Mutating a minibinder against an Agaricomycetes terpene synthase

The binder covered a mostly helical surface of this terpene synthase, where aromatic and aliphatic side chains lay between charged residues in nearby helices and loops. It was a 64-residue minibinder with two helices joined by an acidic loop. All structures and binding outcomes here were computed, and none was measured.

Target sequence: MDNVADDILEPLTEFQSRFYARQPQLHPVLDCYASYMLKLYDHYEPYVGDAMIMSSCTFIDGSCLEVRALSKRVSTKRDAKLWPYYVRSLSGISGFYSYACFPKRDHPDVIDYVQAIPEILVFTNFLNDVLSYYKEEMDGELHNYCQMMSRVSGEDPLKILQDVSDETVAVAKRAATILKDSPAALKAFKEYEQGYMLVSKNSRMFTFSSGFSVASILT

Starting binder: MTKKEKKEYMDKLFKKAQEYLEKIDDSDDDDDDDESARKLLMKVGILWKQLILFVKADDDDDDD

Backbone model:
């Protein structure tokens, strides 16, 4: 008996080759996804549009891995010390949204904000890990970032959650400091920070179902 | 679930996502590039939510 995750695997696996060849996707959701990725250049500098498309493709790669892991019920091996970092690096959503803060109309010079991107990326990933931890634990999920790090490090998952919470605050402060001389970019980041926090608090399903859920699956 | 039931479930989820996409497109039509970017970003987010739901294989058996 096929499960829903297995039914999407072939479309996900073929997404990138079909995207590069400008061929129809094997699923209508992926046709829409490809279409929206091509519209990014209307709103972002070419470099930024390229980076956002790469992040969107990374999300597809992570989804393929998750579908394979779910169908085989793979658990994190204790000796796979670097696995949580690798899985985290397959989060495309945080890379995408970190650049998404800066449409070219108000931010025509990528230099004004590009050095803050790593901090914004970490902020987005870790904020999702913190905000989604409770639901993922109630659902019995063993593959969230904190649990995977606990498995390979030997640290208590709640200690890791505390460390992630502390780092989330620290990177947000660093991002603001990096952007202090670019007022438009600083404002955009502050709006992103506030809007993300408000949406995450008010829409539990959206928070757990957005690209941060892919990161949790990959952890 | 049977193969037919899985297809119907996935079709329902995508249809609901399409309704949200239409609401976004039907909201403020304006020429402001930043507002157009926001609509695009919202639509991408909805598609990511849809893809995550398909990947996690939300279990209809929990509702039964």

Each variant was made from the working design, meaning the best sequence up to that point.

The first mutation was Leu41→Phe, in the binder's second helix, where the leucine rested against target Phe96 and Ala100. Built from the starting sequence, this variant was predicted to be the weaker binder and was dropped. It could not be placed reliably on the target, so its new contacts were unknown. One possibility is that the rigid ring needed more room than the leucine's site offered.

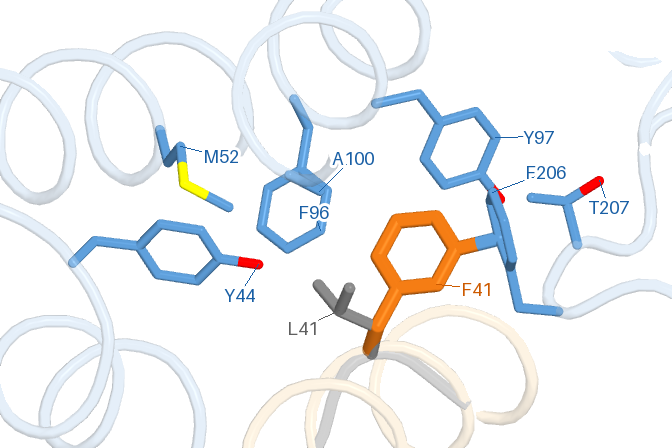
Leu41→Phe, with the old side chain in gray, the new one in orange, and target residues including Phe96 and Ala100 in blue. Dashes in these pictures mark polar contacts in a single prediction; the text follows the consensus of the predictions, so the two can differ.

Leu21→Met changed a first-helix residue that only grazed target Tyr36. Versus the working design, this variant was expected to be the stronger binder, and it was kept. The methionine packed properly against Tyr36, probably because its longer, unbranched chain could reach a ring that leucine nearly missed.

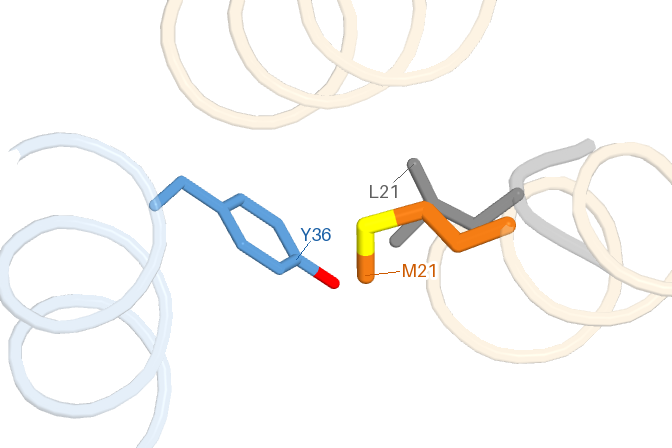
Leu21→Met beside target Tyr36.

Phe14→Trp enlarged a first-helix ring that lay on target Pro28 and Val29. Predicted binding after this mutation was stronger, so it joined Met21 in the working design. The tryptophan kept both contacts and added target Cys32, while the binder shifted its position. The broader indole ring likely covered more of this nonpolar patch.

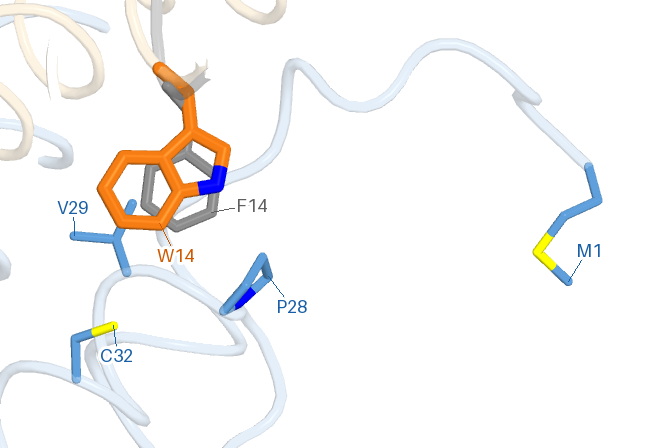
Phe14→Trp with target Pro28, Val29 and Cys32.

Met21→Tyr and Leu41→Ile came together, replacing the methionine on target Tyr36 and the leucine on target Phe96 and Ala100. In this variant, the modelled interaction was greatly weakened, and neither mutation was kept. Binder Tyr21 hardly reached Tyr36, whereas Ile41 added target Tyr44 and Tyr97. The binder also moved, bringing its Ala37 against target Pro103. Lost methionine packing or an awkward β-branched residue at position 41 could have been responsible, but the two effects could not be separated.

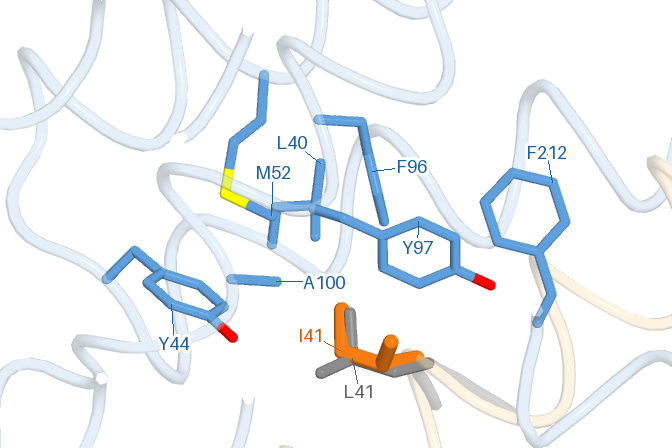
Leu41→Ile among target Tyr44, Phe96, Tyr97 and Ala100.

Lys7→Gln removed a charge from the first helix, at a residue that merely brushed target Val4. In the predictions, the variant behaved about like the working design, which stayed unchanged. The glutamine made only a glancing contact with target Asp7, suggesting that neither side chain contributed much.

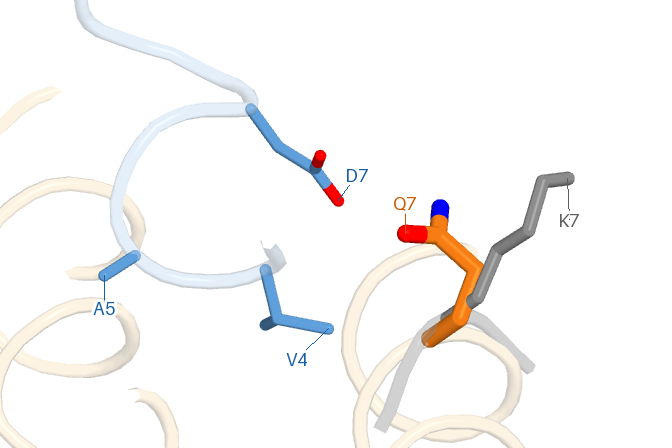
Lys7→Gln near target Val4, Ala5 and Asp7.

Phe54→Lys replaced a ring near the end of the second helix that touched target Ile8, His27 and Val29. The mutation left computed affinity about the same and was not adopted. The lysine lost Val29, kept the other two and formed a salt bridge with target Asp6. The binder shifted, and its Glu35 and Ala37 gained backbone hydrogen bonds to target His43. These polar gains may have offset the lost ring packing.

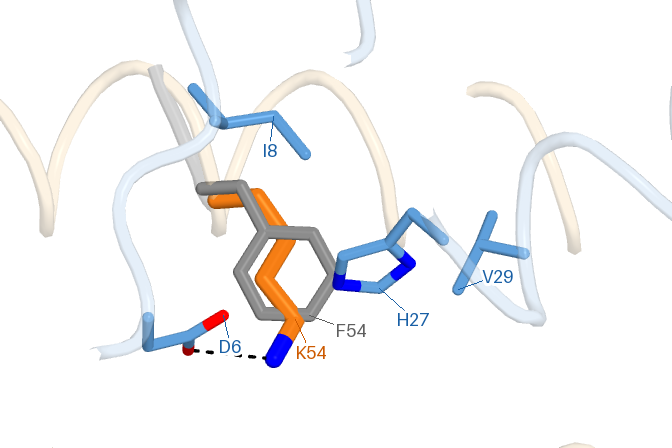
Phe54→Lys with target Asp6, Ile8, His27 and Val29.

Asp32→Ile altered the binder's loop, where the aspartate formed a salt bridge with target Arg105. Built from the working design, this variant was predicted to be a far weaker binder and was discarded. No dependable bound arrangement emerged. Isoleucine cannot pair with arginine's charge, so the result suggested that the salt bridge helped anchor the loop.

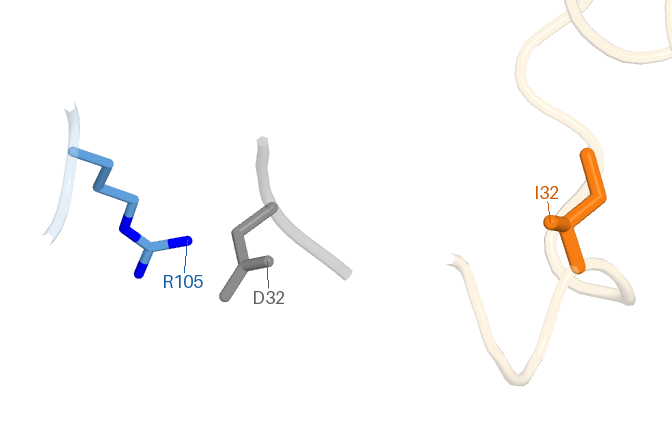
Asp32→Ile, overlaid on the earlier design's pose, beside target Arg105.

Leu41→Met and Lys43→Val were combined in the second helix. The leucine had contacted target Phe96 and Ala100, and the lysine had lain against target Tyr36. Versus the working design, the variant was expected to bind much more weakly, and both mutations were left behind. Its placement was too uncertain to show contacts. Either change could have done the damage, since methionine is more flexible than leucine, and valine is short and a poor helix former.

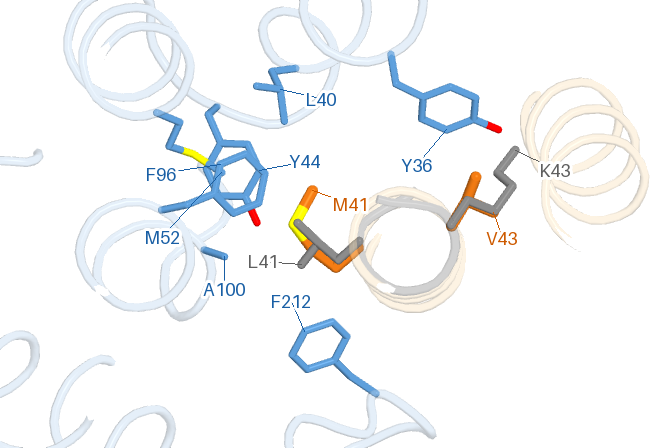
Leu41→Met and Lys43→Val with target residues including Tyr36, Phe96 and Ala100.

Asp34→Met and Val44→Ile were also paired in the second helix. The aspartate sat near the like-charged target Asp106, and the valine touched target Tyr36, Met37 and Phe96. Computed binding after these mutations was stronger, and both were carried forward. Binder Met34 packed against target Pro103 and Arg105, Ile44 retained Tyr36 and Phe96, and binder Ile52 picked up target Ile217. Trading charge repulsion for packing was a plausible benefit, though neither mutation was tested alone.

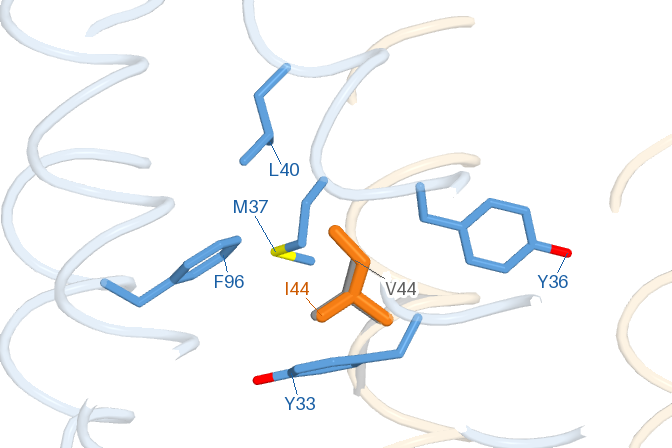
Val44→Ile with target residues including Tyr36, Met37 and Phe96.

Lys43→Tyr changed only the binder lysine that lay along target Tyr36. In this variant, the predicted interaction was severely weakened, so the lysine stayed. There was no trustworthy model of the complex to explain why. Lysine's slender, flexible chain may have fitted where a bulky ring could not, which would also be consistent with the earlier variant carrying a branched valine there.

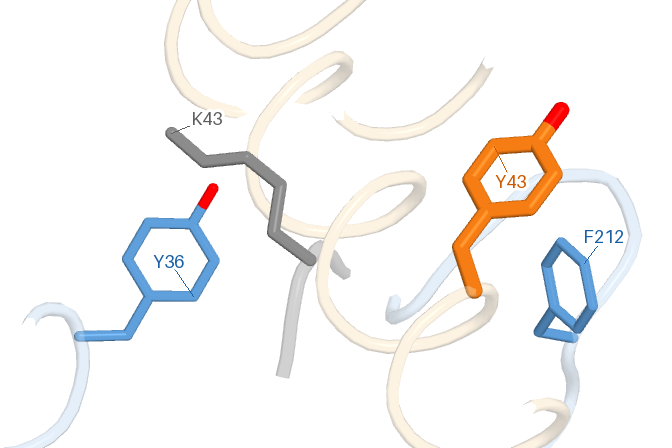
Lys43→Tyr, overlaid on the earlier design's pose, with target Tyr36 and Phe212.

Ile44→Trp put a much larger side chain in the middle of the second helix, where isoleucine met target Tyr36 and Phe96. The variant behaved as a badly compromised binder in the predictions and was set aside. The tryptophan kept those neighbours and added target Tyr33, Met37 and Leu40, while binder Lys43 came close to the like-charged target Lys39. A site that accepted valine and isoleucine was probably too tight for an indole, and the repulsion may have added to the cost.

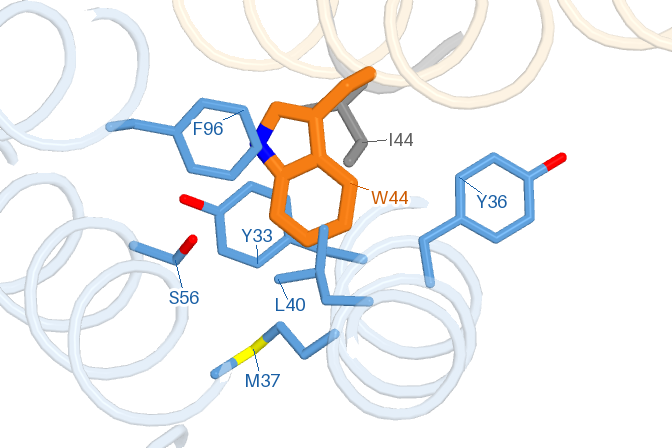
Ile44→Trp among target Tyr33, Tyr36, Met37, Leu40 and Phe96.

Leu40→Phe replaced a second-helix leucine nestled against target Tyr36, Lys39 and Leu40. The mutation sharply reduced predicted affinity and was not kept. The ring added target His43, but the binder shifted. Its Ala37 gained target Pro103, while its Met21 lost target Tyr36 and its Ile52 lost target Ile217. Making room for the ring apparently disturbed packing elsewhere on both helices.

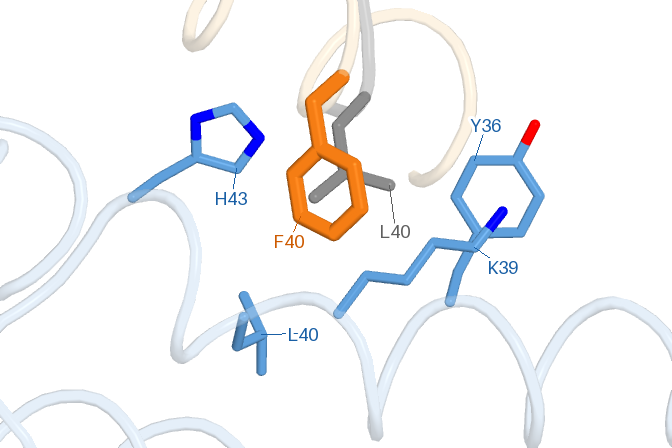
Binder Leu40→Phe with target Tyr36, Lys39, Leu40 and His43.

Lys56→Val sat at the end of the second helix, where the lysine only skimmed target Glu141 and Thr219. Built from the working design, the variant was modelled as neither clearly stronger nor weaker, and the lysine was retained. The valine had no consistent target contact, although binder Lys49 gained one with target Met205. Position 56 seemed to matter little in this design.

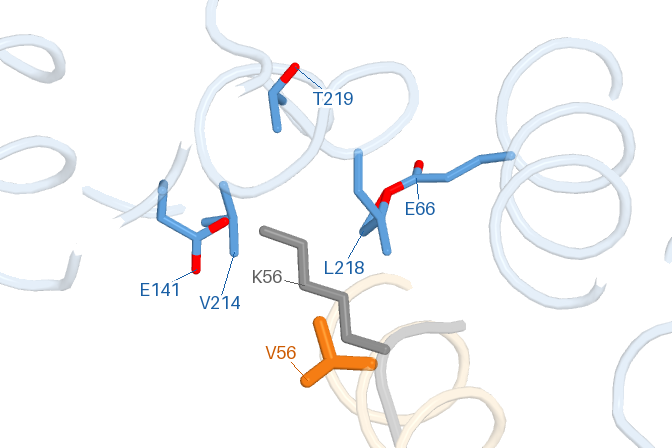
Lys56→Val with target residues including Glu141 and Thr219.

Lys3→Tyr and Phe54→Met changed one residue in each helix. The lysine had scarcely touched target Asn3, and the phenylalanine had rested on target Ile8, His27 and Val29. Versus the working design, this variant was predicted to be the stronger binder, and both mutations were adopted. Binder Tyr3 lay across target Asp2, Asn3, Val4 and Asp7, and hydrogen-bonded to Asp7. Binder Met54 kept Ile8 and His27 but not Val29. Elsewhere, binder Asp58 packed against target Val4 and hydrogen-bonded to the backbone of Val4 and Ala5, while binder Ile52 lost target Ile217. A better grip on the target's N-terminal segment was the likely benefit, but the credit belonged to the pair.

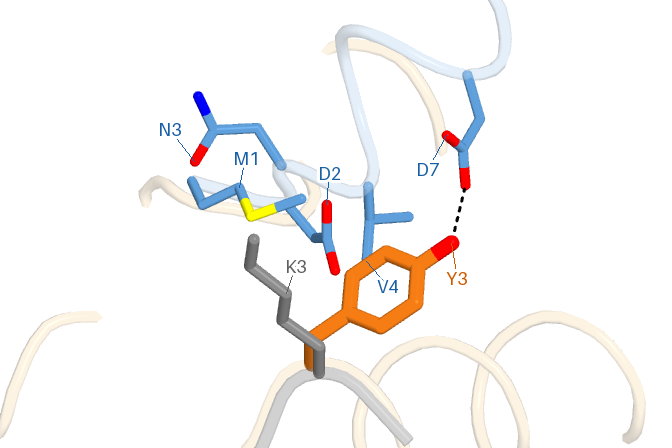
Lys3→Tyr with target Asp2, Asn3, Val4 and Asp7.

Lys49→Arg and Ile52→Val were made together in the second helix, where the lysine touched target Met205 and the isoleucine touched target Phe59 and Phe212. Predicted binding after these mutations was about the same, and neither was kept. The arginine contacted target Phe206 instead, and the valine held Phe59 but lost Phe212. Both conservative changes may have been tolerated, or their effects may have cancelled.

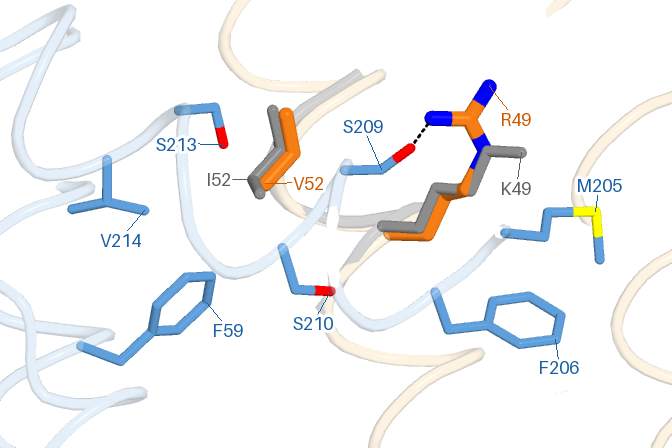
Lys49→Arg and Ile52→Val with target residues including Phe59, Met205 and Phe206.

The best design overall carried Lys3→Tyr, Phe14→Trp, Leu21→Met, Asp34→Met, Val44→Ile and Phe54→Met. It was predicted to bind far better than the starting sequence, and its interface was modelled with confidence.

Final binder: MTYKEKKEYMDKLWKKAQEYMEKIDDSDDDDDDMESARKLLMKIGILWKQLILMVKADDDDDDD

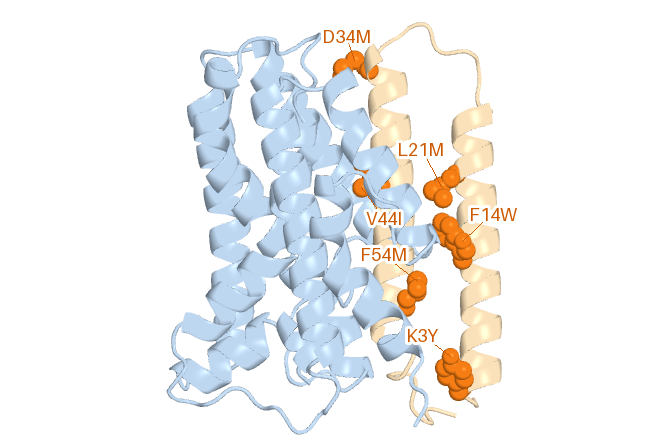
The whole final complex, with the target in pale blue, the binder in pale orange, and side chains that differ from the start as orange spheres.

For this target, the predictions favored a second helix with medium-sized aliphatic side chains, Leu40, Leu41 and Ile44, on the surface around target Tyr36 and Phe96. Binder Leu47, Trp48 and Leu51 continued that hydrophobic face, with Trp48 hydrogen-bonded to target Tyr33, although these three were never varied. On the first helix, a broad aromatic at position 14 and a flexible methionine at 21 each improved predicted binding on their own. Nonpolar Met34 near target Pro103 and hydrogen-bonding Tyr3 near the target's N-terminus were also favored, but only as members of pairs. Binder positions 7, 54 and 56 tolerated the substitutions tried, as did 49 and 52 together.

The predictions argued against giving up the salt bridge from binder Asp32 to target Arg105, and every variant that replaced binder Leu41 or Lys43 fared worse. Above all, they disfavored the aromatic rings tried at binder positions 40, 41, 43 and 44, even where the ring touched more of the target.